Antibody replacements against a bacterial DUF2188 domain-containing protein

Target sequence: MTNSYAPEVQCDHSGKWYGNALRFASESEAQKNVRDLASRWTLVHNTRVVPSEDPPNYRWDDTLGLVRITGGDDKHVAPDHTATL

Starting antibody Fv: VH: DVQLQESGPSLVKPSQTLSLTCSVTGDSITLYPWSWIRKFPGNRLEYMGYVLFNGDAIYNPSLKSRISITRDTSKNQYYLDLNSVTTEDTATYYCANDYFDYWGQGTLVTVSA VL: DIVLTQSPATLSVTPGNSVSLSCRASQSVDRFFHWYQQKSHESPRLLIKYADERASGIPSRFRGRGRGTRFRLSINSVETEDFGMYFCQQTYGTGITFGGGTKLEIK

Co-folded model of the target and the binder:
Amino acid sequence: MTNSYAPEVQCDHSGKWYGNALRFASESEAQKNVRDLASRWTLVHNTRVVPSEDPPNYRWDDTLGLVRITGGDDKHVAPDHTATL
Amino acid sequence: DVQLQESGPSLVKPSQTLSLTCSVTGDSITLYPWSWIRKFPGNRLEYMGYVLFNGDAIYNPSLKSRISITRDTSKNQYYLDLNSVTTEDTATYYCANDYFDYWGQGTLVTVSA
Amino acid sequence: DIVLTQSPATLSVTPGNSVSLSCRASQSVDRFFHWYQQKSHESPRLLIKYADERASGIPSRFRGRGRGTRFRLSINSVETEDFGMYFCQQTYGTGITFGGGTKLEIK
């Protein structure tokens, strides 16, 4: 069941996709965010948007960029201070 | 409005672990990747590695055996640990965010007996 | 690692004149190539991303070009504030690397 859309990137030639905590209500917003991410973050090689069961936590404003929605959180982010594996 | 500040020792003895903290204010570190970069005497820059959104770190292959980059999202901080240092690790260490092109002011760490 | 070789090591210029800095990669980095500026006692600053896109706030006198293995940074009508170090960087490979730098100094 799709509740949101998440940006993901590849940062090298490993083929691995990395996501952040951002969850947008619409695919269009997630696409705008990930394109902006790729335009600024020089390590980005490829981008995509994937569906997610997580609730939305941000929206994309064409002027302001990222705007946290009321009650939005990022609790689905990976644990802190993990050893390199 | 995002600011980065390095902190830690300015002097470390050979064979010890160099440990630095980057304190981030103005936004959550979970939203962006965060980097460590150093500048050697003689103005050579080296990209050491970065921590990703999910806490995974990607390292410069030349450092992979002795580097660790971690984070503590509750303190909004991320860390550099560099093991088994030698005098060749003397450098100014920067924390940085490549997405915004924000940099800390840099902290000189000298490795000397 | 992908080696970036910058030339010249030092470039002396009278303000108002134009210059070009070169950087060569040991293998193709496509457009995953960037230019940084670092003035004395300052942190590095991104000038050009993806070979030819100026970063936010960078004056139009800075122009980048190139693809693959050969890249140039042009500065038209150099101003006194432009003196300092210039570094190329590649983000194509697993190991991100910088060039050795070009010092831009007043003639």

All structures and outcomes here are model predictions, untested by experiment. Numbering is sequential along each chain. Binder residues are marked heavy or light; unmarked residues are the target's.

Initially, heavy P33, Y50, L52, F53, D98 and Y99 surround target W41, while the light chain meets target A38 through H45. Each trial modifies the template, the best design so far.

Trial 1. Problem: In CDR-H1, heavy T30 hydrogen-bonds to D74 and touches V77; in CDR-H2, heavy F53 contacts G19, N20 and W41. Briefly, how does heavy T30I + F53V affect predicted binding? Solution: It impairs it. Isoleucine keeps only V77 and valine only N20. The missing hydroxyl, the missing ring or both may be responsible.

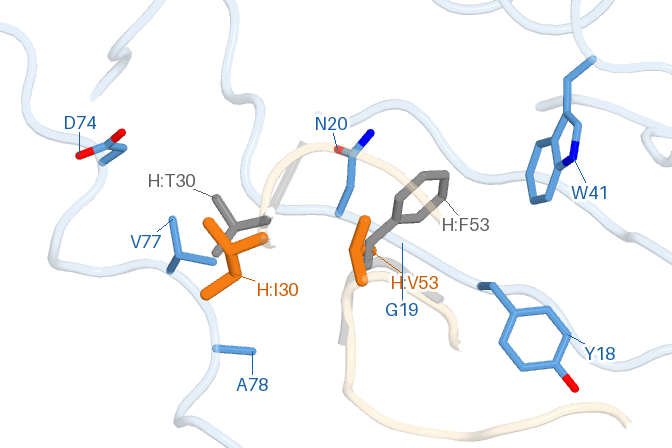
Heavy T30I + F53V near target N20, W41, D74 and V77, with old side chains gray, new ones orange and target residues blue. Dashes in these pictures mark polar contacts in a single prediction; only those that persist from model to model count as bonds in the text.

Trial 2. Problem: Heavy F100 and D101, in CDR-H3, make no steady target contact. Does heavy F100Y + D101S bind more tightly than the template in the model? Solution: No, about as tightly. Neither new side chain engages the target, which probably explains the tolerance.

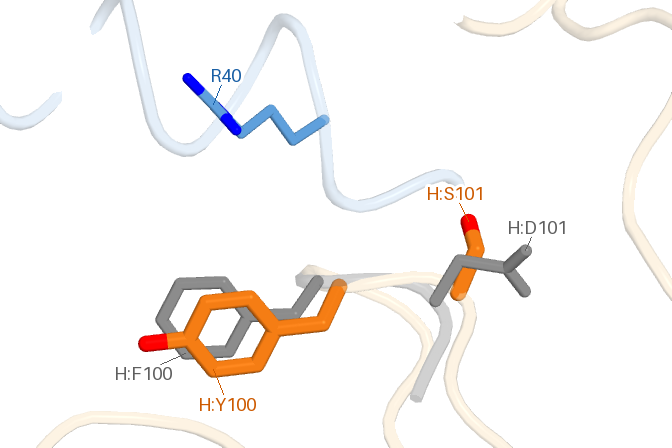
Heavy F100Y + D101S with target R40.

Trial 3. Problem: Heavy P33 rests against W41, and heavy L52 against Y18 and W41. Is heavy P33D + L52P predicted to strengthen or weaken binding? Solution: To weaken it greatly. The model cannot place the antibody reliably. A charge beside W41 or a proline distorting CDR-H2 could be the cause.

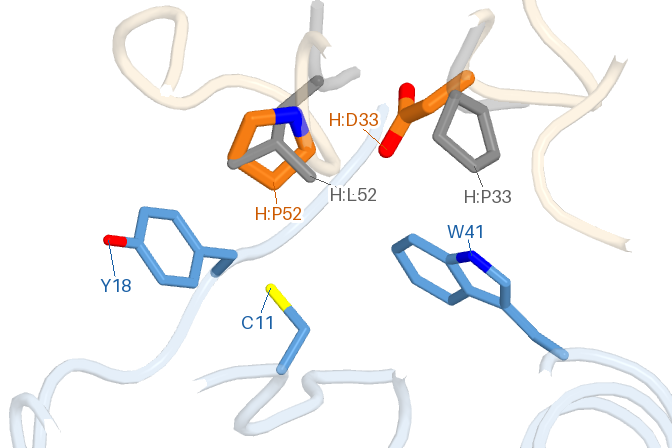
Heavy P33D + L52P with target C11, Y18 and W41.

Trial 4. Problem: Heavy D56 forms a salt bridge with K16, and light F32, in CDR-L1, touches H45. True or false: heavy D56L + light F32Y is predicted to bind less tightly than the template. Solution: True. Leucine trades the salt bridge for contact with Y18, while tyrosine keeps H45. The lost charge pair is a plausible, unisolated cause.

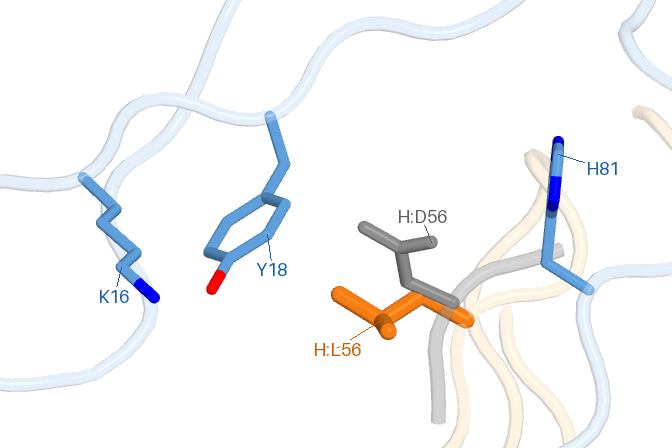
Heavy D56L with target K16, Y18 and H81.

Trial 5. Problem: Heavy T30 contacts D74 and V77; light Y50, in CDR-L2, touches T42 and hydrogen-bonds to the A38 and W41 backbone. What is the expected outcome of heavy T30W + light Y50F? Solution: Probably improved binding, and this becomes the template. Tryptophan spreads across A21, L22, Y58, D74 and V77; phenylalanine retains only T42. Broader packing may outweigh the lost hydrogen bonds, though neither replacement is tried alone.

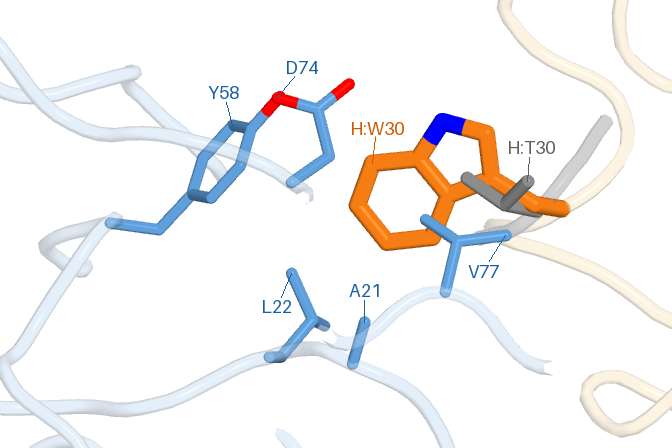
Heavy T30W with target A21, L22, Y58, D74 and V77.

Trial 6. Problem: Heavy F100 only grazes R40. I need a binder at least as good as the template. Does heavy F100S clear that bar? Solution: Yes, it roughly matches it in predicted binding. Serine also just brushes R40, suggesting the ring adds little. The template stays.

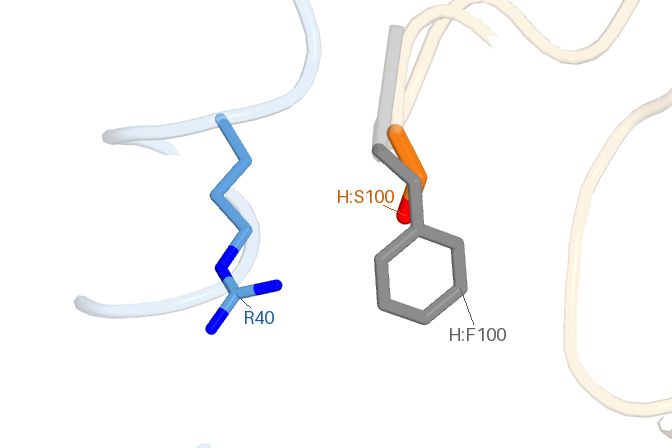
Heavy F100S with target R40.

Trial 7. Problem: Heavy Y32 makes marginal contact with L66. Briefly, what does heavy Y32K do to predicted binding? Solution: It impairs it severely. Lysine finds no steady partner, heavy W30 loses D74, and hydrogen bonds from heavy D56 to H81 and heavy Y99 to D36 disappear. The ring may support neighboring loops.

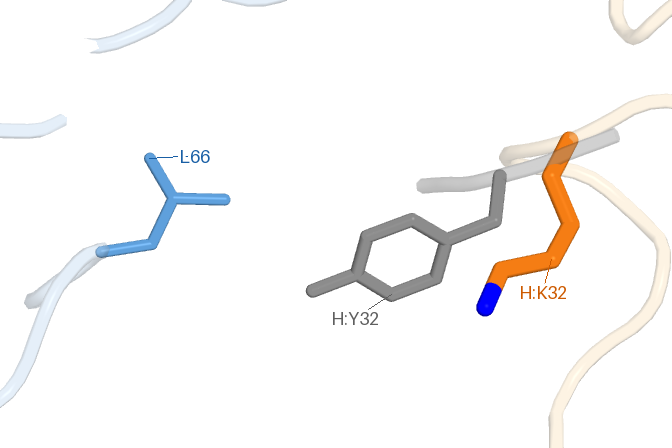
Heavy Y32K with target L66.

Trial 8. Problem: Heavy P33 lies against W41. Is heavy P33T modelled to bind more tightly than the template? Solution: No, less tightly. Threonine keeps that contact and adds a hydrogen bond to W41, so contacts alone do not explain the decline. This spot may prefer nonpolar side chains.

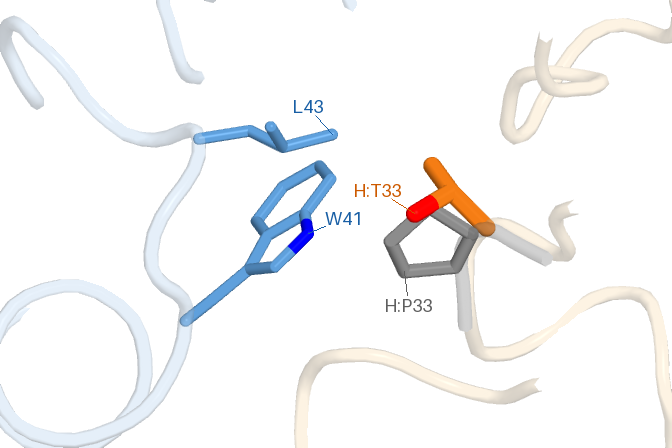
Heavy P33T with target W41 and L43.

Trial 9. Problem: Heavy Y99 hydrogen-bonds to D36 and touches L37, R40 and W41. Light T91, in CDR-L3, contacts T42 and L43, with hydrogen bonds to T42 and H45. Is heavy Y99H + light T91L predicted to strengthen or weaken binding? Solution: To weaken it sharply. Histidine holds only R40, leucine only T42, and other light-chain contacts loosen. A new salt bridge from heavy D98 to R40 apparently cannot offset the combined losses.

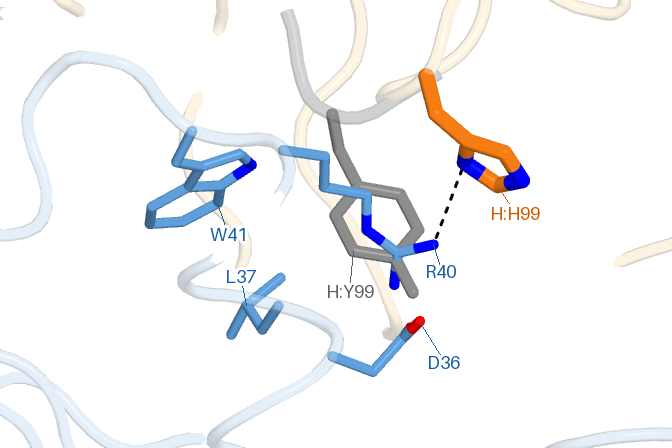
Heavy Y99H with target D36, L37, R40 and W41.

Trial 10. Problem: Heavy F53 covers G19 and N20, heavy Y99 covers the D36–R40 helix, and both touch W41. True or false: heavy F53K + Y99D is predicted to bind less tightly than the template. Solution: True, far less tightly. No dependable binding arrangement emerges. Exchanging both rings for charges probably strips away packing around W41.

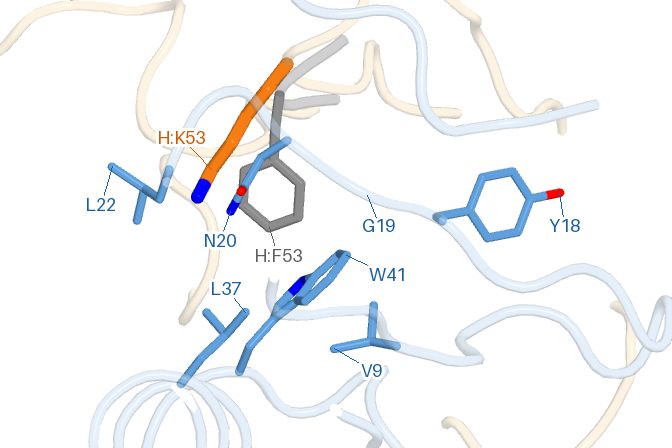
Heavy F53K with target G19, N20 and W41.

Trial 11. Problem: Heavy F53 sits against G19, N20 and W41. What is the expected outcome of heavy F53T alone? Solution: Probably diminished binding. Threonine hydrogen-bonds to the G19 backbone and touches N20, but it and heavy Y50 both lose W41. A broad ring seems more useful here than a polar bond.

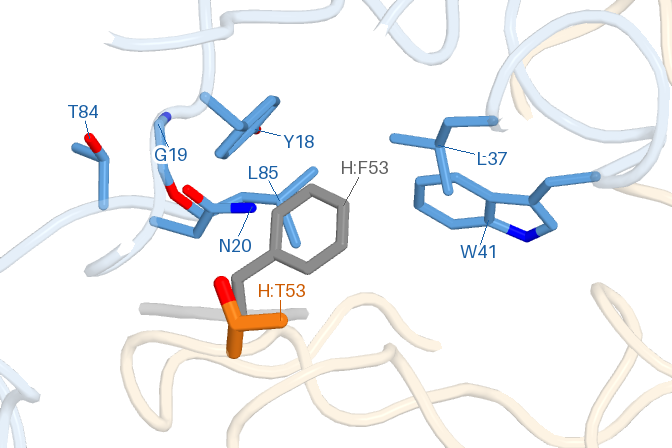
Heavy F53T with target G19, N20 and W41.

Trial 12. Problem: Heavy Y99 combines packing on L37, R40 and W41 with a hydrogen bond to D36. I need at least the template's predicted affinity. Does heavy Y99W deliver? Solution: No, it falls short. Tryptophan preserves the packing but loses the D36 bond, suggesting that tyrosine's hydroxyl matters.

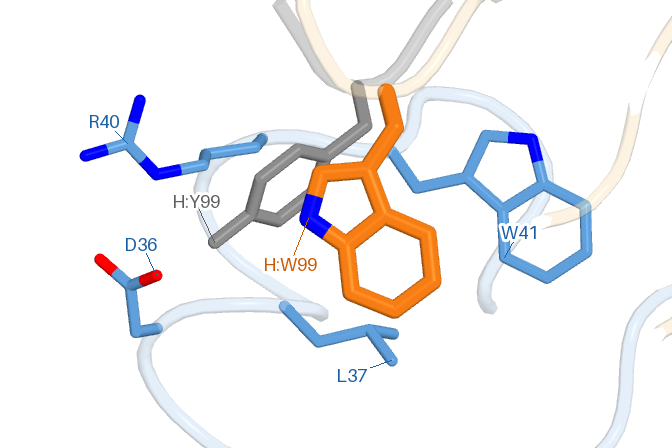
Heavy Y99W with target D36, L37, R40 and W41.

Trial 13. Problem: Heavy P33 touches only W41. Briefly, how does heavy P33F affect predicted binding? Solution: It improves it, giving a new template. Phenylalanine reaches C11, Y18, W41 and L43. Heavy Y32 gains W41 as heavy Y50 and L52 relinquish it. The ring likely fills a hydrophobic hollow that smaller residues leave open.

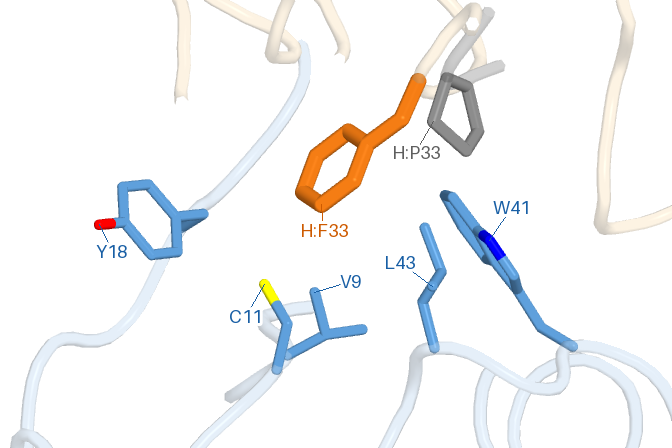
Heavy P33F with target C11, Y18, W41 and L43.

Trial 14. Problem: Heavy D101 has no steady partner, and light T94, in CDR-L3, touches D12. Is heavy D101S + light T94R modelled to bind more tightly than the template? Solution: Yes, and both replacements carry forward. Neither new residue holds a steady target contact, though heavy Y32 gains L37. The contacts leave the improvement largely unexplained.

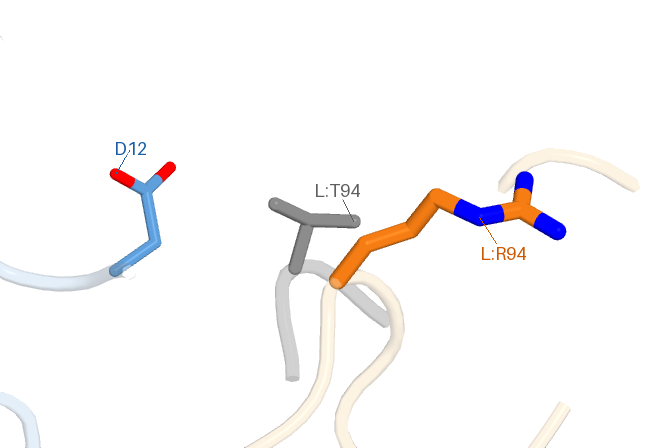
Light T94R with target D12.

Trial 15. Problem: Heavy D98, in CDR-H3, now touches L43. Is heavy D98H predicted to strengthen or weaken binding? Solution: To weaken it greatly. Histidine loses L43 and merely skims R40 and T42. Heavy Y99 stops packing against D36, and heavy W30 loses a hydrogen bond to D74. The bulkier, less acidic side chain may unsettle the fit.

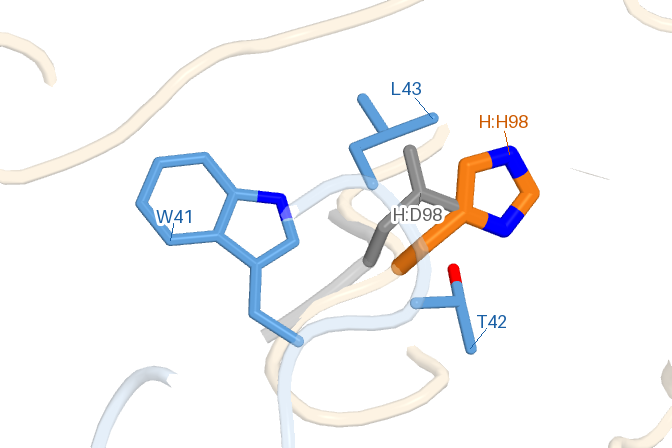
Heavy D98H with target W41, T42 and L43.

Trial 16. Problem: Heavy Y32 now contacts L37 and W41, while heavy D56 has no steady partner. True or false: heavy Y32Q + D56P is predicted to bind less tightly than the template. Solution: True, by a wide margin. Glutamine keeps both contacts and hydrogen-bonds to N20, and proline meets Y18, but heavy W30 loses A21, L22 and Y58. As in trial 7, ring loss may disturb CDR-H1, although the proline could contribute.

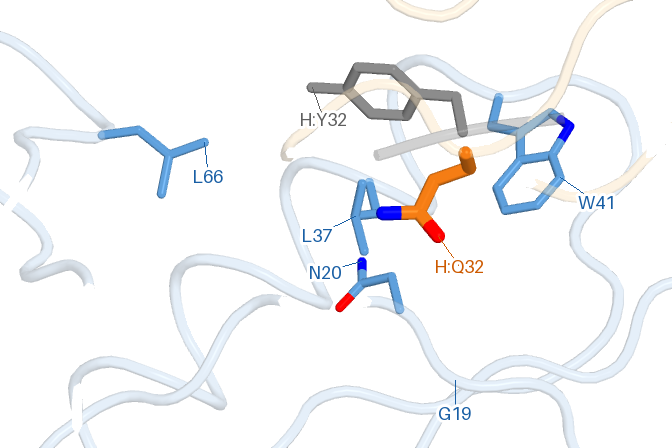
Heavy Y32Q with target N20, L37 and W41.

The best design comes from trial 14 and carries heavy T30W + P33F + D101S and light Y50F + T94R. Its interface is confidently modelled, and its predicted binding far exceeds the starting design's.

Final sequence: VH: DVQLQESGPSLVKPSQTLSLTCSVTGDSIWLYFWSWIRKFPGNRLEYMGYVLFNGDAIYNPSLKSRISITRDTSKNQYYLDLNSVTTEDTATYYCANDYFSYWGQGTLVTVSA VL: DIVLTQSPATLSVTPGNSVSLSCRASQSVDRFFHWYQQKSHESPRLLIKFADERASGIPSRFRGRGRGTRFRLSINSVETEDFGMYFCQQTYGRGITFGGGTKLEIK

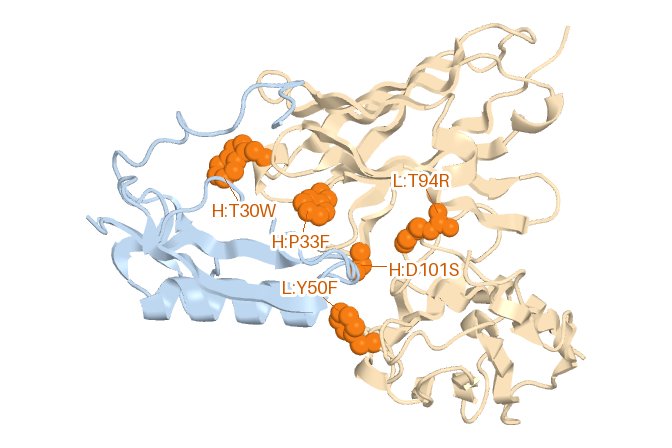
The final complex, with the target pale blue, the binder pale orange and side chains that differ from the start as orange spheres.

The predictions favor aromatic side chains around target W41: phenylalanine at heavy 33 and 53, and tyrosine at heavy 32 and 99, the latter hydrogen-bonding to D36. They favor keeping the small, acidic heavy D98. With less certainty, because these change only in pairs, they favor tryptophan at heavy 30 for the patch around L22 and Y58, and threonine at light 91 for bonding to the T42 backbone. Heavy 100 and 101 appear tolerant. The predictions disfavor small polar or charged residues at the aromatic positions around W41, even when they add a hydrogen bond.